# Mutating a minibinder against FlgN

The binder covered a mostly helical surface of FlgN from Opitutaceae: a leucine-rich strip on one helix, a neighbouring patch built around a tryptophan, and arginines along the edges. The starting design was an 82-residue minibinder with three helices and a C-terminal tail.

FlgN sequence: MNNTATACEELLAALREELAGYGGVLALFDEQQTHLWNRDAARVAATAVAIDEMMQTVSRQRSVREAWVAGFARARQRPATSTLLDLLPLFPEDTQILLRALVTEISRLLRRVRRRARQNHQLLTRVCQLHHELLALVRPDSRADSTYSADGRLPAPAGSTLRIAG

Starting binder: SDELLKKAKKILNKIEEVYLEFAEEAIDDGEGSEEAEKVAAKIKKRSKKNYSPEKIEKLIKEIEADVKIGLKLTKNVPFLKE

Co-folded model of the target and the binder:
């Protein structure tokens, strides 16, 4: 259970699970981008929900792996803040190669995910701004009614605190 | 009025330009460039159309529905720091 072979297999399995999770997130952002091109707002929203759900799952998987790495470090008299790369020399050489490859692929996937997320966010933001400009131009009474009458009594920035509580 | 219609057409054309800009950025990115090329061609084809008043009114109704669905999506992208 605490032998080196079991520890290696547990860590490799955790990293492979994270890799699959980030691959799934990337696929969802790619799908969302297609829905953005097709201007299918309902499917854009549906994929946003799916992305949030998968990100929560991947975040939990990462936390479990980080706790495992901290426990491994303590068992080897290393600081609990040690990174996996800091601990790499403690693994057999063939395992070091696999771990490094997996970390590299996870990093590559994260860069791709961030780029797709940024592209989708920027497109959506700019289009929504232009949609609001158009509606304000052609429906000034509706803009005054819907925006000001619904929240005109209270400018409700409830969504603004969500970014840190999230 | 004719001035209002002209301004609406200008904003509608800006929307098409934004979609094209992002499709062309995806082409330059190299990932999924074949899909992005198909989308860019489709957008260019649409942007060449003249907007009749009837078409503009139809697009406005579609945009109203889309705004209701899509507003929350611009604030909380998981990988972007605020």
């Amino acid at each position: 259970m605490n032998n080196t072979a079991t520890a290696c297999e547990e860590l490799l399995a955790a990293l492979r699970e994270e890799l699959a999770g980030y691959g799934g997130v990337l696929a969802l952002f790619d799908e969302q981008q297609t829905h953005l091109w097709n201007r299918d707002a309902a499917r854009v929203a549906a994929t946003a929900v799916a992305i949030d759900e998968m990100m929560q799952t991947v975040s939990r998987q990462r936390s479990v792996r980080e706790a495992w790495v901290a426990g491994f470090a303590r068992a080897r008299q290393r600081p609990a803040t040690s990174t996996l790369l800091d601990l790499l020399p403690l693994f057999p050489e063939d395992t070091q190669i696999l771990l490094r490859a997996l970390v590299t692929e996870i990093s590559r996937l994260l860069r791709r995910v961030r780029r797709r997320a940024r592209q989708n966010h920027q497109l959506l933001t700019r289009v929504c701004q232009l949609h609001h400009e158009l509606l304000a131009l052609v429906r000034p009474d509706s803009r005054a009614d819907s925006t000001y009458s619904a929240d005109g009594r209270l400018p409700a920035p409830a969504g603004s605190t969500l970014r840190i509580a999230g | 009025s004719d001035e209002l219609l002209k301004k609406a057409k200008k904003i509608l054309n800006k929307i098409e330009e934004v979609y094209l800009e992002f499709a062309e950025e995806a082409i330059d990115d190299g990932e999924g460039s074949e899909e992005a090329e198909k989308v860019a061609a489709k957008i260019k084809k649409r942007s060449k159309k003249n907007y009749s008043p009837e078409k503009i009114e139809k697009l406005i109704k579609e945009i109203e529905a889309d705004v209701k669905i899509g507003l929350k999506l611009t604030k909380n992208v998981p990988f972007l720091k605020e």

Nothing was measured: all structures and binding outcomes were computed. Each mutant was compared with its parent, the best design up to that point. Mutated residues always belong to the binder, and the residues they touch to FlgN.

## Gly32Asn/Asp66Ile

Gly32, in a loop, had no lasting contact, while Asp66 in helix 3 lay against Ala41. The mutant's predicted affinity rose above the parent's, and both mutations were kept. Asn32 hydrogen-bonded to Gln33 and the Asp30 backbone, and Ile66 packed against Arg39, Ala41 and Val44. Either the polar anchor or the broader nonpolar contact could explain the gain.

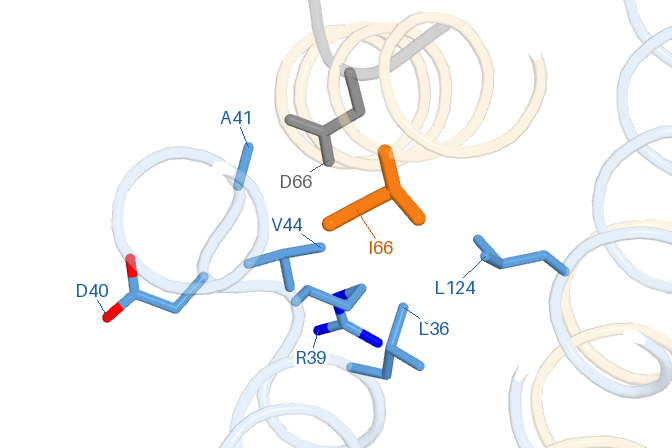
Asp66Ile near FlgN Arg39, Ala41 and Val44, with the old binder laid onto the new pose (old side chain gray, new orange, target blue). These views use one predicted model apiece and draw its polar contacts as dashes; only those that persist from model to model count as bonds in the text.

## Thr74Trp/Leu80Phe

In the tail, Thr74 had no regular partner and Leu80 grazed Arg114. The modelled interaction was essentially preserved, and the parent stayed. Trp74 reached His121, Thr125 and Cys128, and Phe80 met Phe29 and Ala117. Contacts lost elsewhere may have offset these additions.

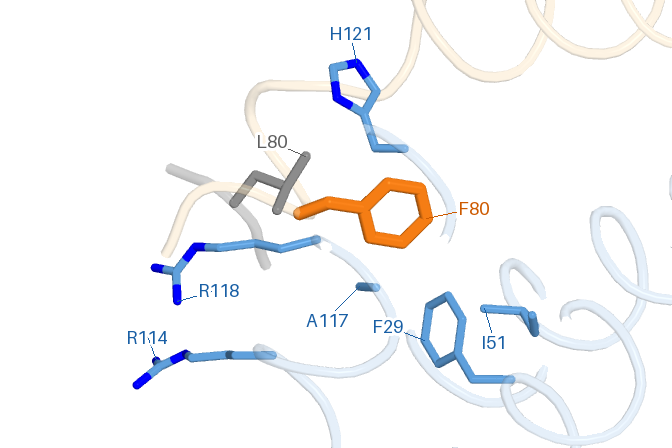
Leu80Phe near FlgN Phe29, Arg114 and Ala117.

## Ser1Val/Glu64Gln

The N-terminal Ser1 had no lasting contact, and Glu64 in helix 3 rested on His131. Relative to the parent, the pair made the predicted interaction much weaker. Val1 remained free and Gln64 still touched His131, so local contacts did not explain the drop, although helix 3 lost some packing against FlgN's C-terminal end.

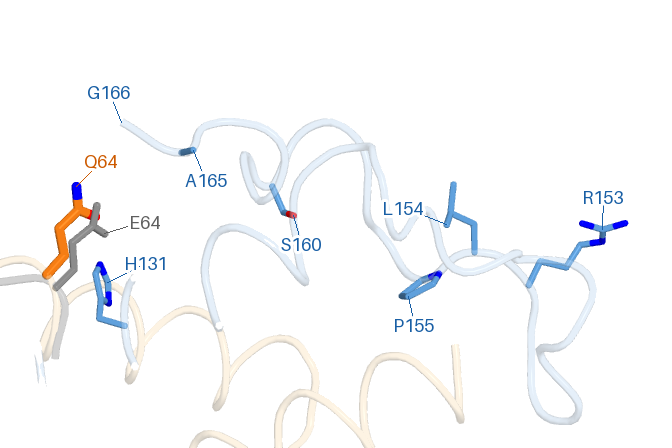
Glu64Gln near FlgN His131, Leu154 and Ala165.

## Ile63Leu/Val77Pro

Ile63 in helix 3 touched His131, and Val77 in the tail brushed Ala117. Predicted affinity came out about even, leaving the parent in place. Leu63 kept the His131 contact and Pro77 met His121, suggesting that similar nonpolar side chains could serve here.

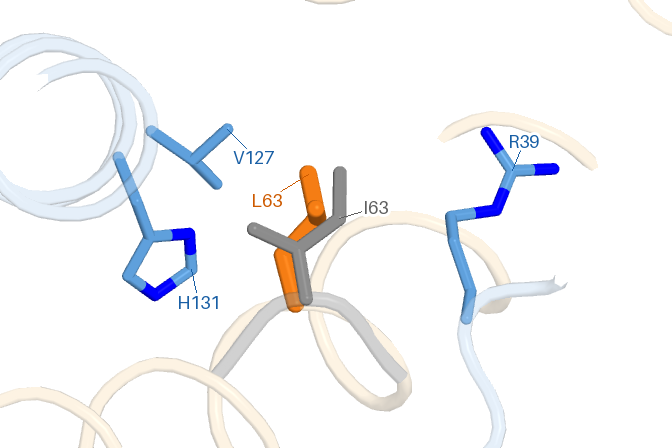
Ile63Leu near FlgN Arg39, Val127 and His131.

## Glu21Val/Ala23Gly

In helix 1, Glu21 formed a salt bridge with Arg126 and Ala23 sat against Trp37. With these mutations, the binder was expected to bind less tightly. Val21 lost the bridge, and Gly23 only skimmed the indole ring. Either loss could have mattered, as could glycine's tendency to loosen a helix.

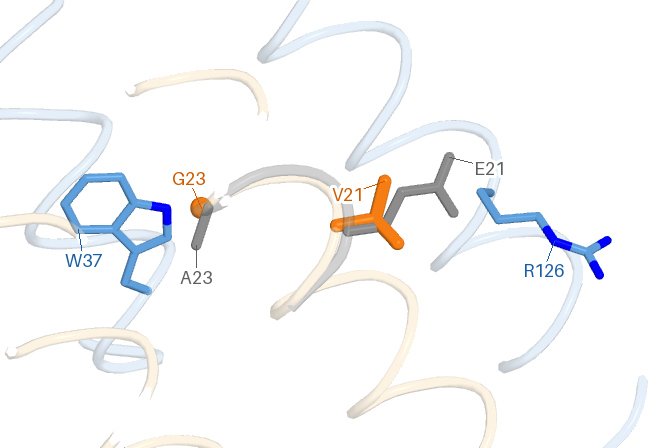
Glu21Val and Ala23Gly with FlgN Arg126 and Trp37.

## Asn32Gly/Ile60Val

Asn32 hydrogen-bonded to Asp30 and Gln33, while Ile60 in helix 3 touched Leu134 and Leu162. Computed affinity sank below the parent's. Gly32 gave up both bonds, and the shorter Val60 only grazed Leu135 and Arg139. This fitted a useful role for Asn32 without isolating it.

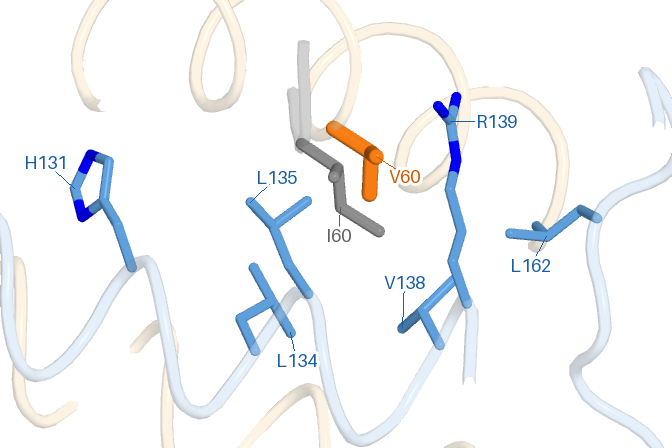
Ile60Val near FlgN Leu134, Leu135, Arg139 and Leu162.

## Val39Ala/Glu82Tyr

Val39 in helix 2 leaned on Trp37, and the terminal Glu82 had no settled partner. The modelled interaction was strengthened, and this mutant became the parent. Ala39 still touched Trp37. Tyr82 lodged among Leu15, Arg62, Arg65, Val103 and Ile106, hydrogen-bonded to Glu18 and Arg62, and paired its backbone with those of Leu84 and Leu85. Anchoring the tail in this partly nonpolar pocket was a plausible cause, though neither mutation was tested alone.

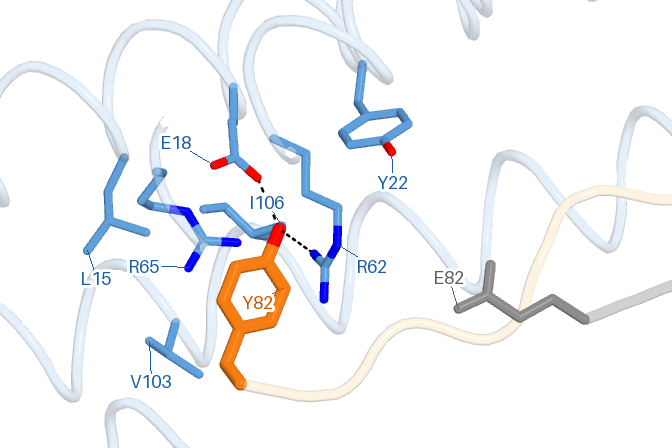
Glu82Tyr near FlgN Leu15, Glu18, Arg62 and Ile106, with the old binder laid onto the new pose.

## Val18Trp/Tyr19Arg

In helix 1, Val18 touched Arg126, and Tyr19 spanned Trp37, Arg39, Leu123 and Val127. The mutations made the predicted interaction far weaker than the parent's. Trp18 reached Trp37, Leu123, Arg126 and Leu130, but Arg19 retained only Trp37. Likely costs included losing a central aromatic ring, placing positive charge near FlgN Arg39, and accommodating the bulky tryptophan.

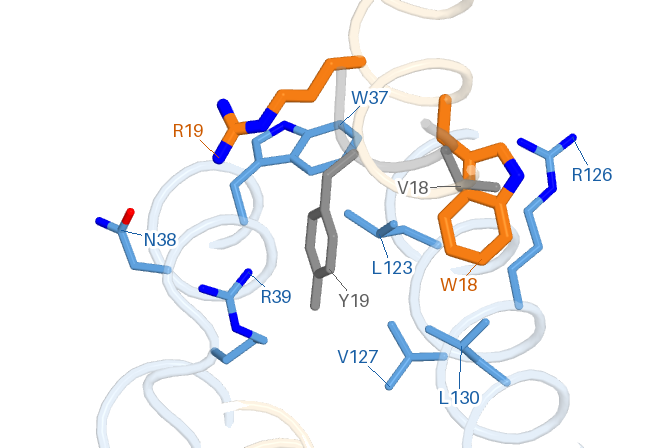
Val18Trp and Tyr19Arg near FlgN Trp37, Arg39, Leu123 and Arg126.

## Phe22Asp/Thr74Val

Phe22 in helix 1 covered Gln119, Gln122, Leu123 and Arg126, while Thr74 now touched Phe29 and hydrogen-bonded to Asp52. The prediction was rough parity, so the parent stayed. Asp22 kept Leu123 and hydrogen-bonded to Trp37, and Val74 met Phe29 and Ile51. Opposite trades between packing and hydrogen bonding may have balanced out.

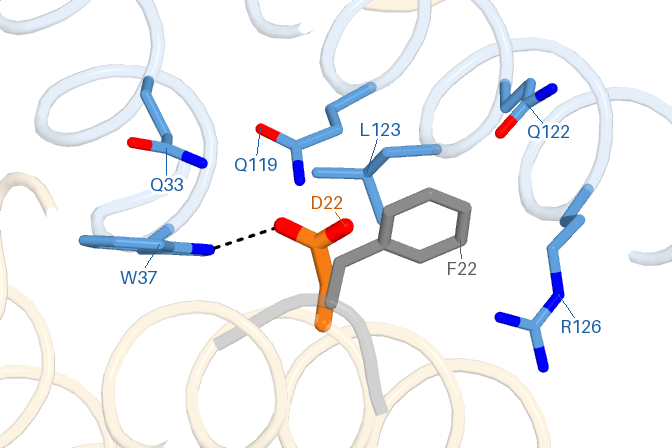
Phe22Asp near FlgN Trp37, Leu123 and Arg126.

## Glu64Gln/Gly70Asp

In this parent's helix 3, Glu64 formed a salt bridge with Arg139 and Gly70 skimmed Leu124. The mutant was expected to bind much as before and was not kept. Gln64 only brushed His131, and Asp70 found no partner. The bridge therefore seemed dispensable, and glutamine at 64 was not harmful in every setting.

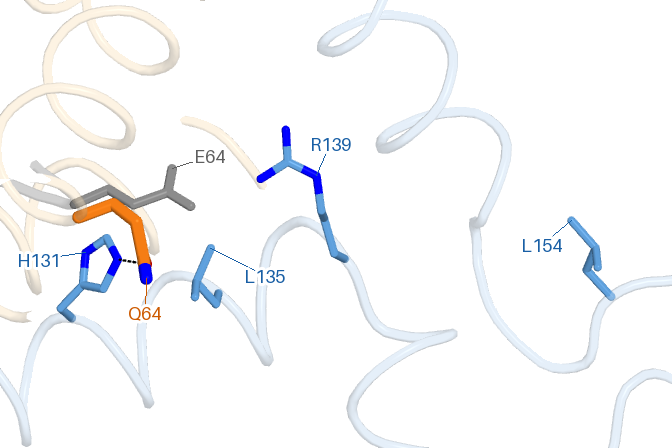
Glu64Gln near FlgN His131, Leu135 and Arg139.

## Glu16Arg/Ala39Asp

Glu16 in helix 1 paired with FlgN Arg39, and the binder's Ala39 touched Trp37. Predicted affinity fell far below the parent's. Arg16 lost the salt bridge, while Asp39 stayed against Trp37 and hydrogen-bonded to Thr34. Repulsion between the arginines, the cost of shielding a carboxylate from water, or both were probably responsible.

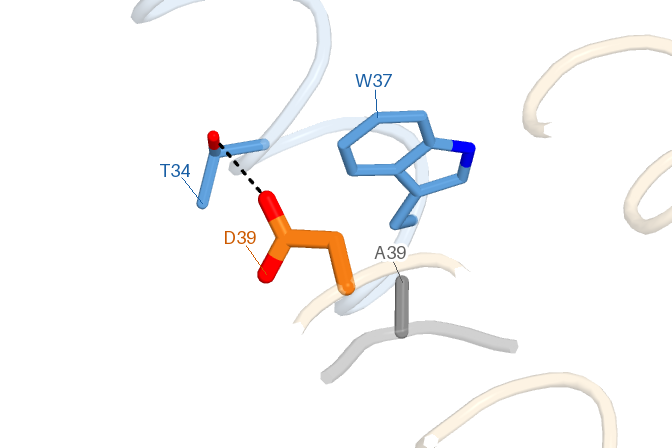
Ala39Asp with FlgN Thr34 and Trp37.

## Ile66Asp/Tyr82Leu

Ile66 touched Arg39, Ala41 and Leu124, and Tyr82 filled its pocket. In the mutant, the computed interaction was weakened. Asp66 retained only Ala41, and Leu82 made no lasting contact. Reduced helix 3 packing and release of the terminal anchor may both have contributed.

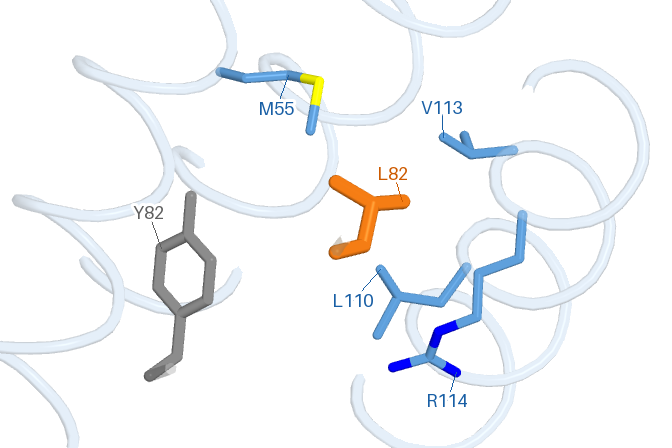
Tyr82Leu with FlgN Met55, Leu110, Val113 and Arg114, the old binder laid onto the new pose.

## Leu59Glu/Ala65Pro

In helix 3, Leu59 lightly touched Arg39, as Ala65 did Ala41. The pair made the predicted interaction neither clearly stronger nor weaker, and was set aside. Glu59 formed a salt bridge with Arg39, while Pro65 remained peripheral. The bridge may have added little, or helix strain from proline may have cancelled it.

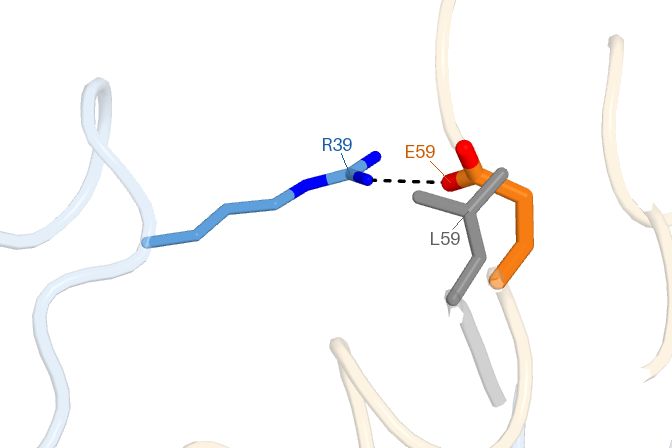
Leu59Glu with FlgN Arg39.

## Leu12Arg/Ile15Val

In helix 1, Leu12 lay on Leu134, and Ile15 on Val127 and Leu130. The result was a loss of predicted affinity. Arg12 had no stable contact and Val15 kept only Leu130, suggesting that this hydrophobic strip preferred nonpolar side chains with enough reach.

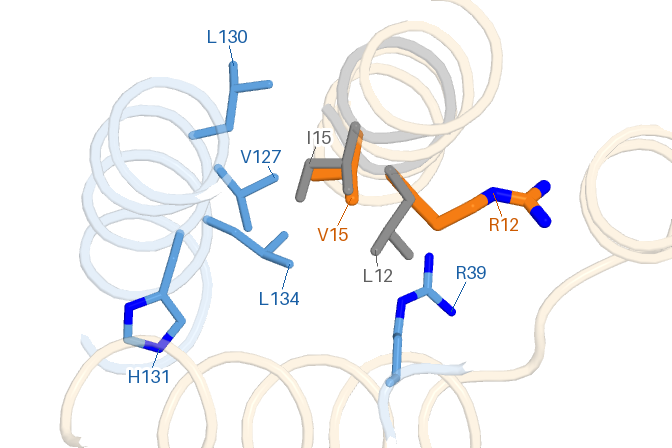
Leu12Arg and Ile15Val near FlgN Val127, Leu130 and Leu134.

## Ala23Lys/Glu64Thr

Ala23 sat against Trp37, and Glu64 paired with Arg139. With these mutations, the binder was expected to bind far less tightly. Lys23 hardly met Trp37, Thr64 hydrogen-bonded to His131, and binder Tyr19 lost its Trp37 contact. Since the Arg139 bridge had seemed dispensable, disturbed packing around the tryptophan was a reasonable suspect, though threonine also suits helices poorly.

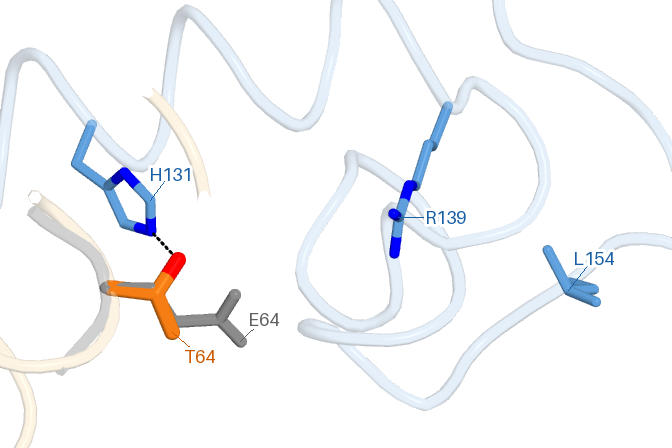
Glu64Thr near FlgN His131, Arg139 and Leu154.

## Ala26Leu/Tyr82Phe

Ala26 in helix 1 touched Trp37, and Tyr82's pocket contacts included hydrogen bonds to Glu18 and Arg62. Modelled affinity dropped below the parent's. Leu26 still met Trp37. Phe82 kept the backbone pairing but lost Leu15, Glu18 and Arg62. The missing hydroxyl could explain the loss, as could crowding by Leu26.

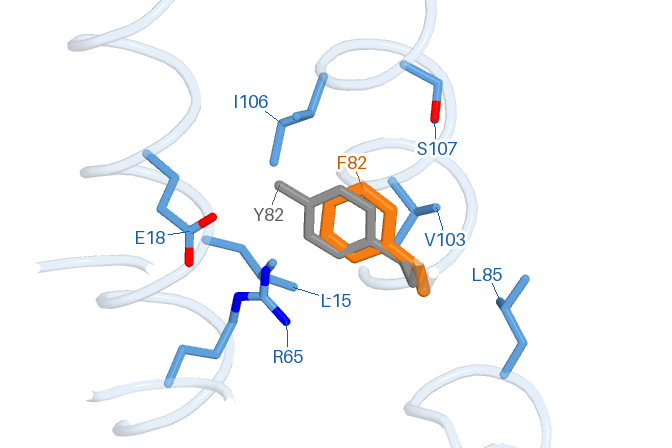
Tyr82Phe near FlgN Glu18, Arg65, Val103 and Ile106.

## Ala8Phe/Ile66Val

Ala8 in helix 1 grazed Leu134, Leu137 and Val138, while Ile66 touched Arg39, Ala41 and Leu124. The predicted interaction was broadly preserved, and the parent stayed. Phe8 packed against all three of its neighbours plus Leu162, and Val66 kept isoleucine's partners. Extra packing at this end of helix 1 apparently added little, unless the smaller valine offset it.

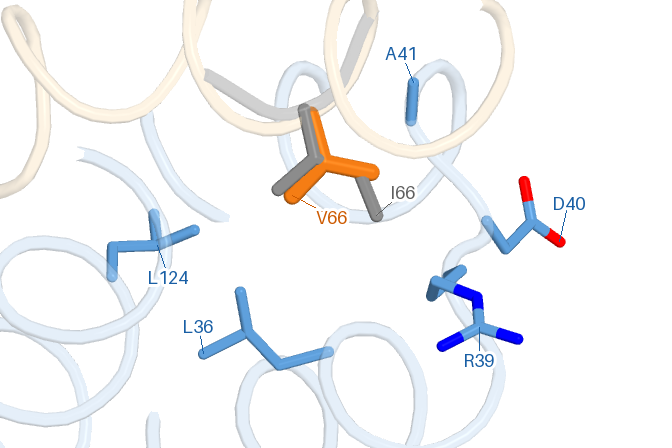
Ile66Val near FlgN Arg39, Ala41 and Leu124.

## Glu57Gln/Glu62Tyr

In helix 3, Glu57 touched Leu162 and Glu62 formed a salt bridge with Arg39. Relative to the parent, the mutations made the computed interaction weaker. Gln57 shifted to Ala165, Tyr62 lay against Arg39 and Ala41, and binder Ile66 lost its Arg39 contact. Removing acidic groups near an arginine-rich surface was a likely cause.

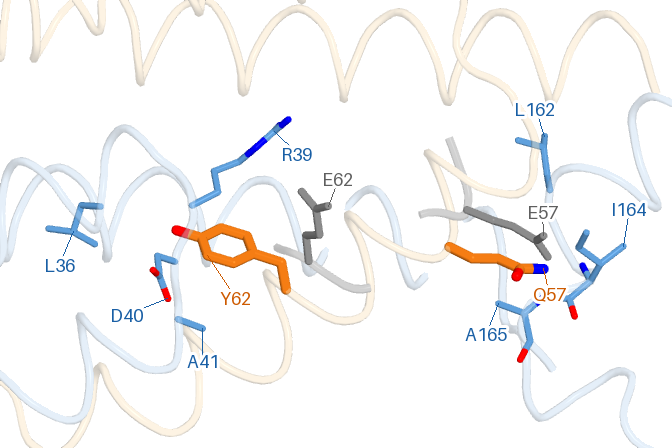
Glu57Gln and Glu62Tyr near FlgN Arg39, Ala41, Leu162 and Ala165.

## Gly32Asn/Val39Ala/Asp66Ile/Glu82Tyr

The best design carried these four mutations. Its predicted binding was far better than the starting design's, and its interface was modelled with confidence.

Final binder: SDELLKKAKKILNKIEEVYLEFAEEAIDDGENSEEAEKAAAKIKKRSKKNYSPEKIEKLIKEIEAIVKIGLKLTKNVPFLKY

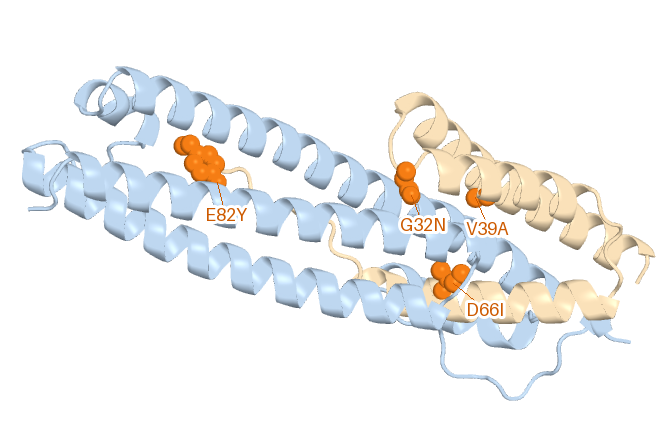
The final complex, with FlgN pale blue, the binder pale orange and the side chains that differ from the start as orange spheres.

The predictions favored nonpolar side chains at binder positions 12, 15 and 60 against FlgN's leucine-rich helix, and tyrosine at 19 linking that helix to FlgN Trp37. Around the tryptophan, they favored small, uncharged residues at 23, 26 and 39. Glutamates at 16, 21 and 62 complemented FlgN Arg39 and Arg126. Asparagine at 32, isoleucine or valine at 66, and a pocket-filling tyrosine at 82 completed the preferred interface.

Because the mutations came in pairs, these preferences remain inferences. The predictions argued against positive charges at binder positions 12, 16, 19 and 23, aspartate at 39 or 66, and replacing Tyr82. They also gave little reason to add aromatic bulk at 8, 74 or 80 merely to gain contacts.